Designing a Minibinder for a DUF4174 Protein

How can a small helical protein cover exposed nonpolar side chains while satisfying the charges and backbone groups around them? That was the problem posed by a site on the DUF4174 domain-containing protein from Mariniflexile, where tryptophan, leucine and methionine lay among lysines and acidic residues.

Target sequence: MCYLKTLLFFLFFFNINTIIAQDMDAHKWKNRVLLVLSDDDNNLIFKNQINEFKAHEKELKDRKLIVYQISKEGYAIGLNQVSNWQKTTKTYKIYKKDKKSSFEIILIGLDGGEKLRQSDFITSEALFRVIDVMPMRRSELKNK

Starting binder, 64 residues: EEEDDLELLYKDFKEFMKKYFGDEEVKKVEKEFKGFSGDDYLKKAMDKMYKVFEQNGIDPKYFF

Modelled complex:
Amino acid sequence: MCYLKTLLFFLFFFNINTIIAQDMDAHKWKNRVLLVLSDDDNNLIFKNQINEFKAHEKELKDRKLIVYQISKEGYAIGLNQVSNWQKTTKTYKIYKKDKKSSFEIILIGLDGGEKLRQSDFITSEALFRVIDVMPMRRSELKNK
Amino acid sequence: EEEDDLELLYKDFKEFMKKYFGDEEVKKVEKEFKGFSGDDYLKKAMDKMYKVFEQNGIDPKYFF
Repeated sequence: MCYLKTLLFFLFFFNINTIIAQDMDAHKWKNRVLLVLSDDDNNLIFKNQINEFKAHEKELKDRKLIVYQISKEGYAIGLNQVSNWQKTTKTYKIYKKDKKSSFEIILIGLDGGEKLRQSDFITSEALFRVIDVMPMRRSELKNK
Repeated sequence: EEEDDLELLYKDFKEFMKKYFGDEEVKKVEKEFKGFSGDDYLKKAMDKMYKVFEQNGIDPKYFF
């Protein structure tokens, strides 16, 4: 039986508002990110958008896309929403900018920069056209 | 042998930078981060290459 040195220090009450920012930093240079925001889970545009992406999951993965489903009460990573839901009010507040719309979608590139933001449904084909004209995406396709 | 997606992206971005600024600018970046390895090296090197484009008036926003 091996005992490692254990150092117990009391960590006092730091609320870390940076957990989602740390997740986004981990994506930089590795993944493009789709943030799909809705005012609640029953929003029809939101449901249609998630179903659209489910129908093209392999093509999303080929473009290194990770989907975040975001509501006022939390977020989930991926298209199978229920299994990894994280409870927080902060993610929605950080990313939602259109106060009049119940829905917003944001594309974040490999560089961590916002590439697209809109309050309407987007087809996978239209989203792919935005990504497929990028020089680094085109280089990736030529290496095949 | 299996290549990491991050390594492939680095290779492509390096070739893109070489076309704009030549081999010597790429070598300067690689020398700057010589003490790093693995994913940490690749990410730091790409961060620097991104800044080199910006510093020379070329917006890399739409590369990625």

Every structure and binding outcome described here came from computation, not from experiment. Each variant was compared with the parent sequence, meaning the best design up to that point, and its edits were kept only if it ranked better.

1. Binder Tyr62, in the C-terminal loop, only grazed target Lys115, Met134 and Pro135. The edit Tyr62 to Pro was favored by the calculation and entered the parent sequence. Proline made the same faint contacts, so these did not explain the gain, though its ring may have stiffened the loop.

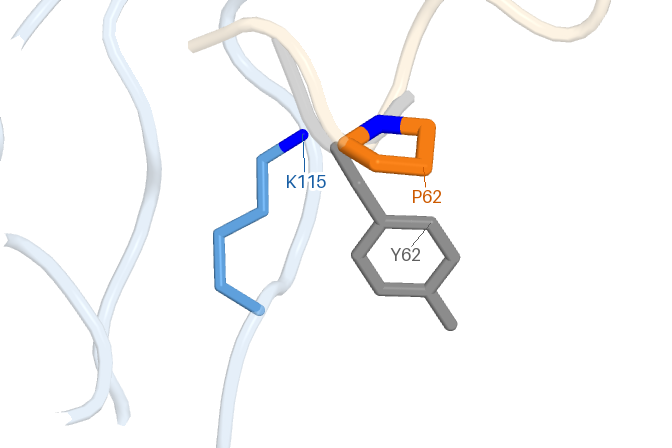
Tyr62 to Pro near target Lys115, with the old side chain gray, the new one orange and target residues blue. Dashes in these pictures mark polar contacts in a single prediction; the description keeps to bonds found in a majority of the models.

2. Asp47 to Ser, in binder helix 3, replaced a residue that formed a salt bridge with target Lys28 and a hydrogen bond to Trp29. The variant ranked worse. Serine kept the hydrogen bond, which pointed to the lost charge pair as the likely cost.

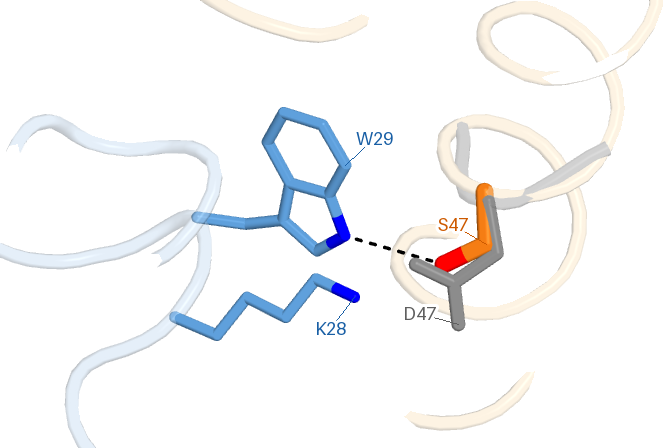
Asp47 to Ser beside target Lys28 and Trp29.

3. The binder's last residue, Phe64, lay against target Trp29, Leu110, Asp111 and Met136, its backbone hydrogen-bonded to Arg32 and Leu110. Phe64 to Trp was predicted to diminish binding. Tryptophan retained those contacts, but binder Leu9 lost touch with target Met136, perhaps because the larger ring disturbed nearby packing.

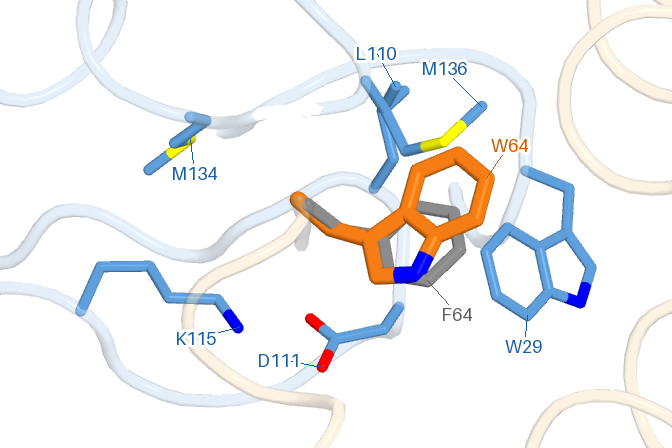
Phe64 to Trp among target Trp29, Leu110, Asp111 and Met136.

4. Leu6 to Met and Leu9 to Asn came together in binder helix 1, where Leu6 had touched target Trp29 and Lys30, and Leu9 target Trp29, Leu110 and Met136. The modelled interface improved, and both edits were carried forward. Met6 kept the same partners, while Asn9 hydrogen-bonded to target Lys64 and the backbone of Trp29 and Lys30. Binder Asp12 gained contact with target Met136, and binder Phe13 with target Trp29. Target Lys30 lost both its salt bridge to binder Asp39 and its close approach to the like-charged binder Lys43. The new hydrogen bonds were a plausible cause, but this variant alone could not separate the edits.

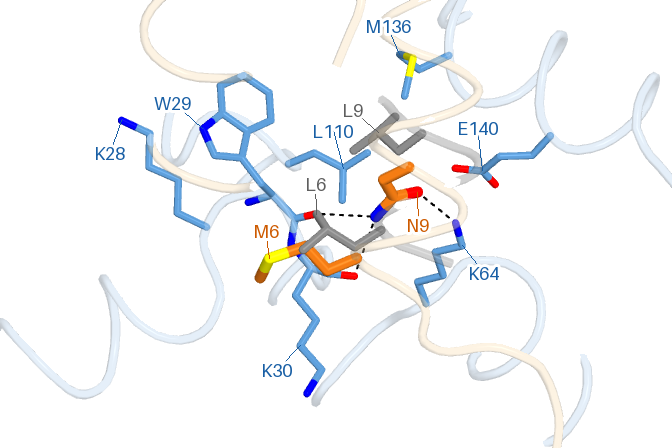
Leu6 to Met and Leu9 to Asn near target Trp29, Lys30, Lys64 and Met136.

5. Lys61 to Ser altered a binder loop residue whose backbone hydrogen-bonded to target Lys115. The ranking was about the same, so lysine stayed. Serine made the same bond, as expected of a main-chain interaction.

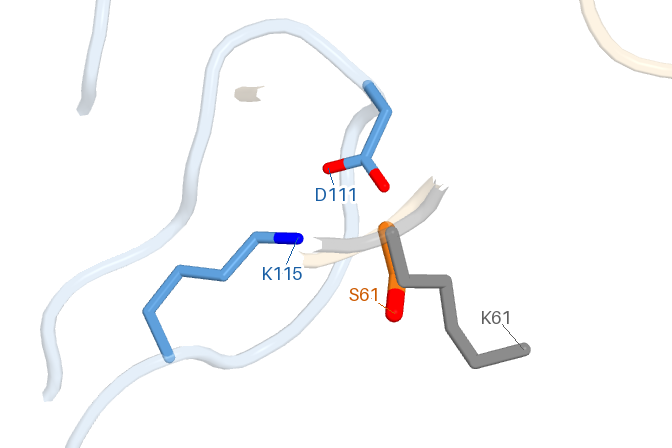
Lys61 to Ser near target Asp111 and Lys115.

6. In binder helix 1, Phe16 rested on target Pro135 and Met136. Phe16 to Ile was predicted to boost binding and joined the parent sequence. Isoleucine covered the same residues, and binder Lys43 gained a salt bridge to target Asp25 and a hydrogen bond to its backbone. The compact, branched side chain may have fitted this nonpolar patch better.

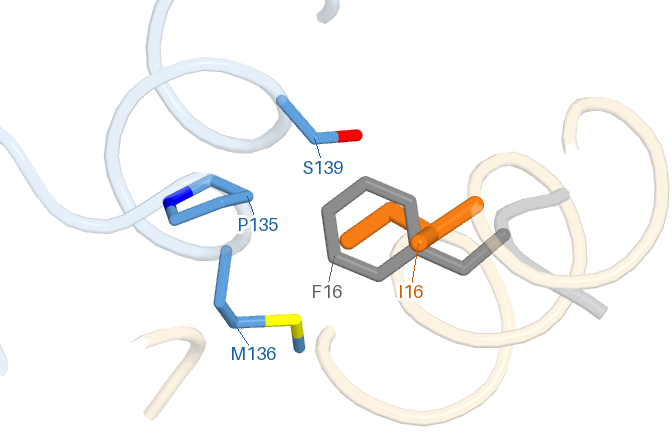
Phe16 to Ile beside target Pro135, Met136 and Ser139.

7. Phe64 to Leu removed the binder ring that met target Trp29, Leu110, Asp111 and Met136. The calculation disfavored it. Leucine reached the same residues and its backbone bonded to target Arg32, but a smaller aliphatic group probably filled the space less well.

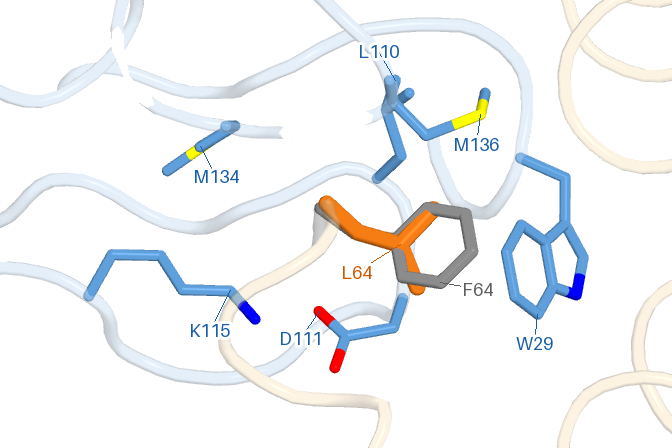
Phe64 to Leu among target Trp29, Leu110, Asp111 and Met136.

8. Lys61 to Ser recurred in the updated parent sequence, where the binder backbone still bonded to target Lys115. Predicted binding was essentially unchanged, and the edit was dropped. The bond again survived, suggesting that the lysine side chain contributed little.

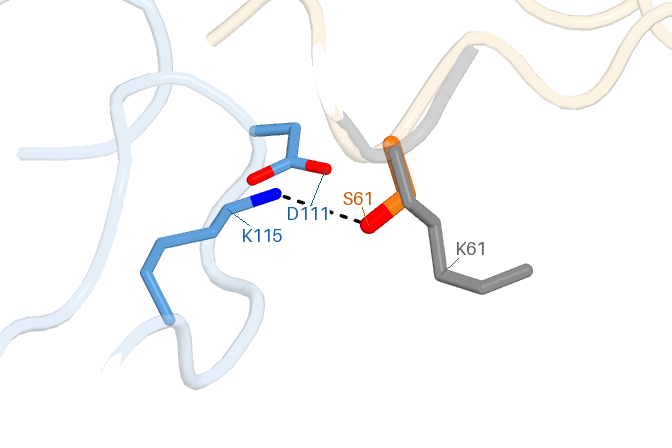
Lys61 to Ser with target Asp111 and Lys115.

9. Glu15 of binder helix 1 hydrogen-bonded to target Asn143. With Glu15 to Ser, the ranking held level. Serine merely brushed target Ser139, and binder Lys43 let go of target Asp25, so neither polar link appeared essential.

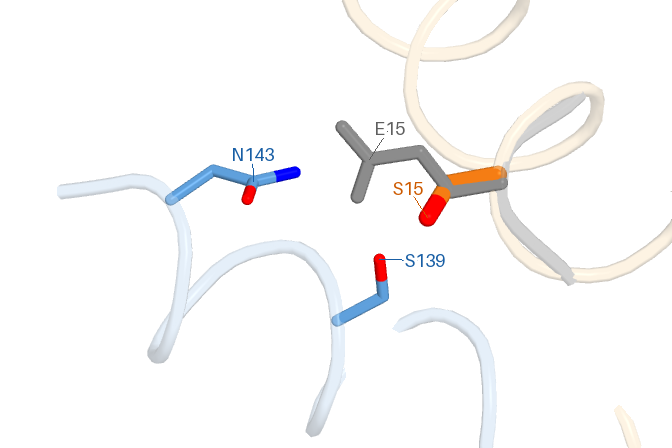
Glu15 to Ser near target Ser139 and Asn143.

10. Phe64 to His changed the binder ring lying against target Trp29, Leu110, Asp111 and Met136. By the model, this variant was less likely to bind. Histidine kept those partners and added a backbone bond to target Arg32, while binder Asn9 shifted from target Met136 to Leu110. A smaller, polar ring presumably suited the largely nonpolar surroundings less well.

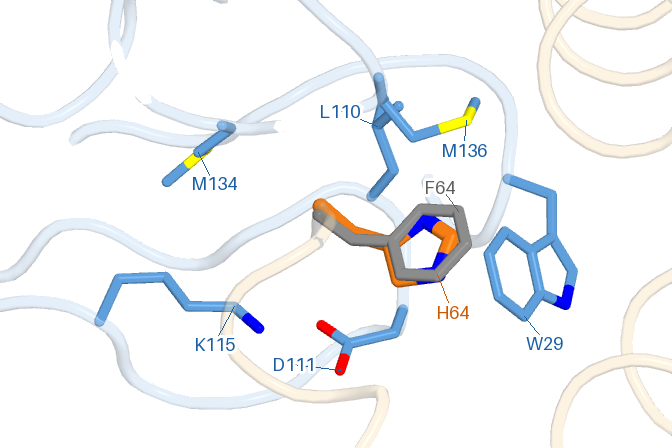
Phe64 to His among target Trp29, Leu110, Asp111 and Met136.

11. Met6 to Asp was paired with Phe63 to Ile. Binder Met6 had touched target Trp29 and Lys30, while Phe63, in the binder loop, lay on target Pro135 and shared a main-chain hydrogen bond with Met136. The modelled interface deteriorated. Ile63 preserved its contacts, but Asp6 found no lasting partner, and other helix 1 contacts with target Lys64 and Met136 disappeared. Position 6 was the likelier cause, although neither edit was tested alone.

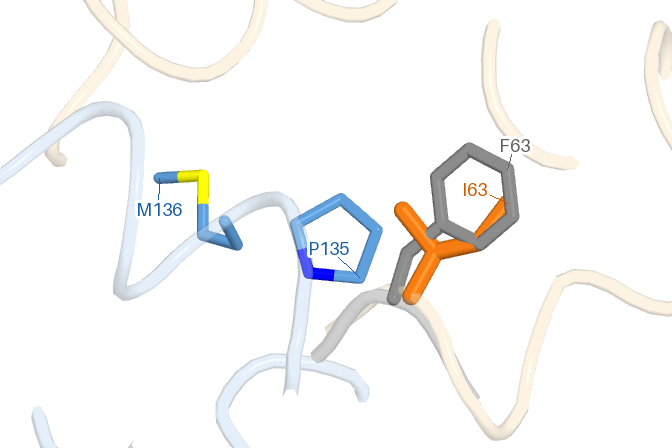
Phe63 to Ile beside target Pro135 and Met136.

12. Binder Asn9 hydrogen-bonded to target Lys64 and the backbone of Trp29 and Lys30, and touched Met136. Asn9 to Lys ranked far worse. Of those bonds, lysine kept only that to Lys30, and it pressed against target Lys64, Leu110 and Met136. Losing hydrogen bonds and placing a positive charge beside Lys64 probably outweighed a new salt bridge between that residue and binder Asp5.

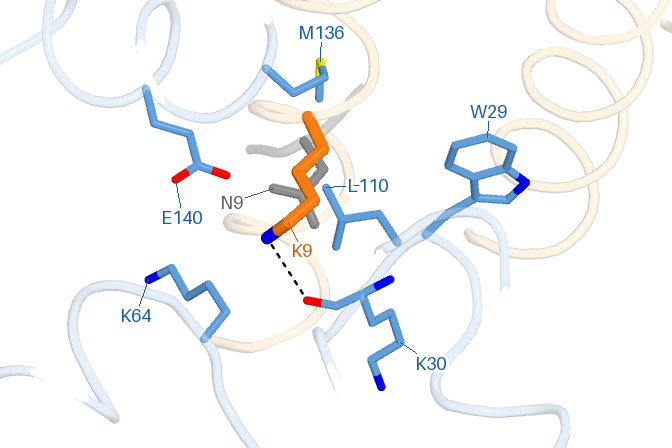
Asn9 to Lys near target Trp29, Lys30, Lys64 and Leu110.

13. Met6 to Leu restored the binder's original residue at the contact with target Trp29 and Lys30. The calculation showed no real preference, so methionine remained. Leucine touched the same residues, and the tie suggested that Asn9 had supplied most of the gain in variant 4.

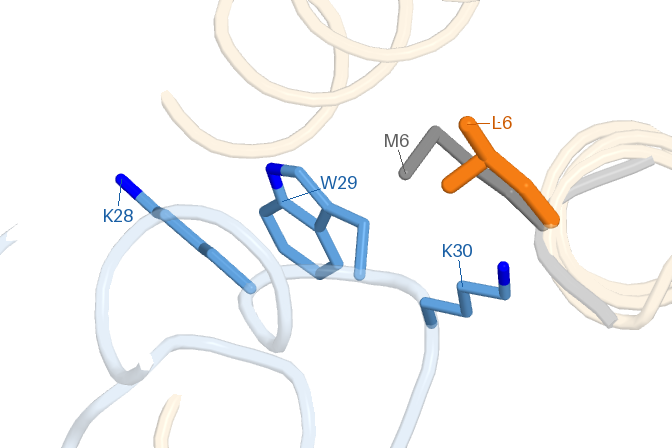
Met6 to Leu beside target Lys28, Trp29 and Lys30.

14. Glu2, in the binder's N-terminal loop, had no persistent contact with the target. Glu2 to Ala left predicted binding about where it was. Alanine made none either, consistent with a position outside the interface.

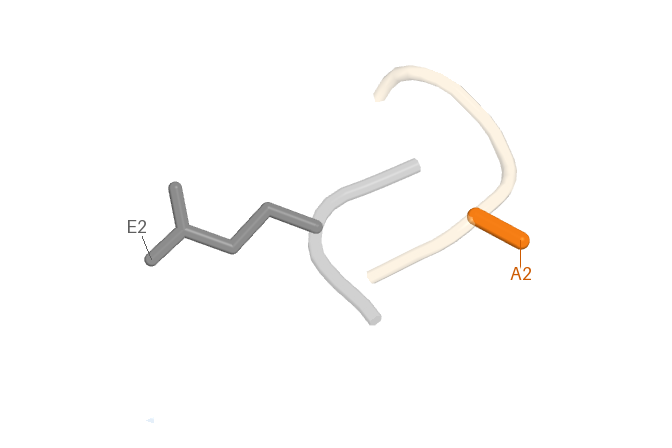
Glu2 to Ala, with the old binder laid onto the new pose and no target residue near enough to draw.

15. Phe13 to Leu, in binder helix 1, replaced a ring touching target Trp29 and Met136. The variant ranked alongside the parent sequence and was not kept. Leucine held Met136 but lost Trp29, implying that the latter contact was dispensable here.

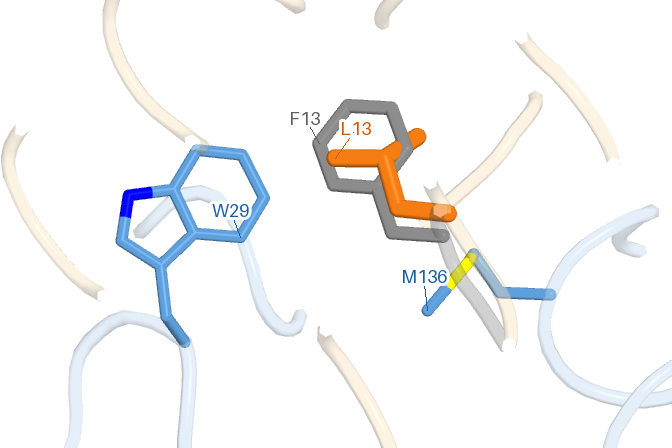
Phe13 to Leu near target Trp29 and Met136.

16. Asp12 to Gln accompanied Pro62 to Val. Binder Asp12, in helix 1, had contacted target Met136, Ser139 and Glu140 and hydrogen-bonded to Ser139 and Asn143, while binder Pro62 skimmed target Met134 and Pro135. The pair was disfavored by the calculation. Gln12 kept the packing without the hydrogen bonds, and Val62 stayed peripheral. The lost bonds, a looser loop or both could have been responsible.

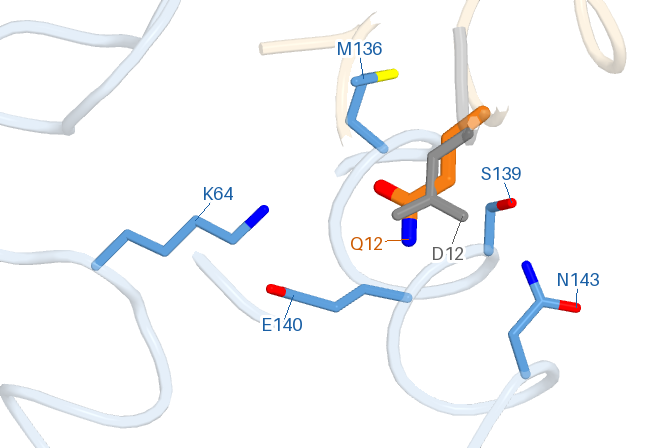
Asp12 to Gln near target Met136, Ser139, Glu140 and Asn143.

17. Ile16 to Ser changed the binder residue covering target Pro135 and Met136. It was predicted to diminish binding sharply. Serine scarcely reached Met136, and binder Asn9 and Lys43 lost their contacts with target Met136 and Asp25, respectively. A small polar group probably left bare a patch that phenylalanine and isoleucine had both covered.

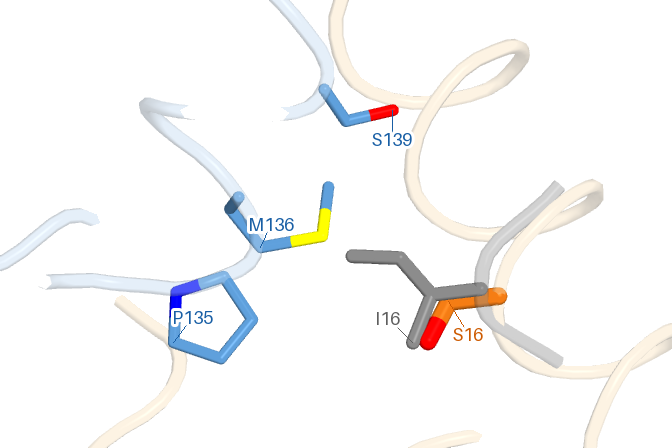
Ile16 to Ser beside target Pro135 and Met136.

18. Phe64 to Tyr added a hydroxyl to the binder ring that contacted target Trp29, Leu110, Asp111 and Met136. This variant ranked worse. Tyrosine kept the backbone bond to Leu110 but no longer packed against it, while binder Met6 parted from target Trp29 and binder Phe13 from target Met136. Accommodating the hydroxyl may have displaced the ring and its neighbors.

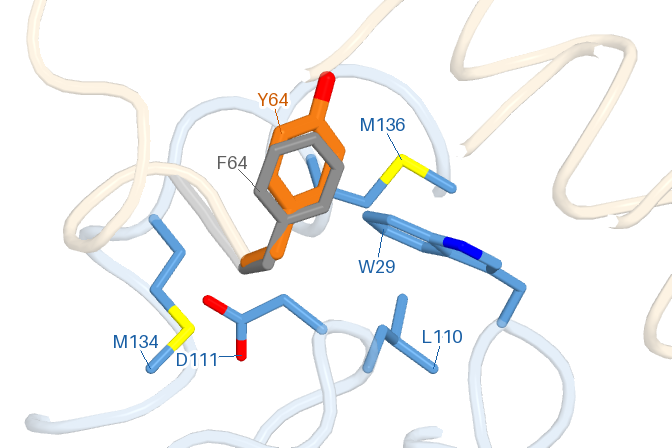
Phe64 to Tyr among target Trp29, Leu110, Asp111 and Met136.

The best design was variant 6, which carried Leu6 to Met, Leu9 to Asn, Phe16 to Ile and Tyr62 to Pro. It ranked far better than the start, and its interface was predicted with confidence.

Final sequence: EEEDDMELNYKDFKEIMKKYFGDEEVKKVEKEFKGFSGDDYLKKAMDKMYKVFEQNGIDPKPFF

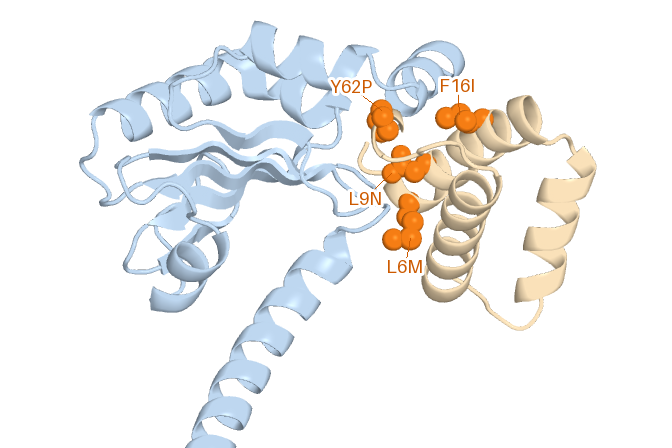
The final complex, with the target pale blue, the binder pale orange and side chains that differ from the start as orange spheres.

Overall, the predictions favored closely fitted nonpolar cover over target Trp29, Leu110, Pro135 and Met136. At binder position 64, phenylalanine outranked tryptophan, leucine, histidine and tyrosine. Position 16 called for a hydrophobic side chain, with isoleucine the best tried. Position 6 accepted methionine or leucine, position 13 accepted phenylalanine or leucine, and proline was preferred to tyrosine at 62. Binder Met46 and Tyr50 also lay against target Trp29 but were never varied.

Around that core, the predictions favored matched polar groups: binder Asn9 for the target's loop backbone and Lys64, binder Asp47 for target Lys28, and possibly binder Asp12 for target Ser139 and Asn143. The side chains at binder positions 2, 15 and 61 seemed to matter little. The edits to avoid above all, by the model, were lysine at position 9 and serine at position 16.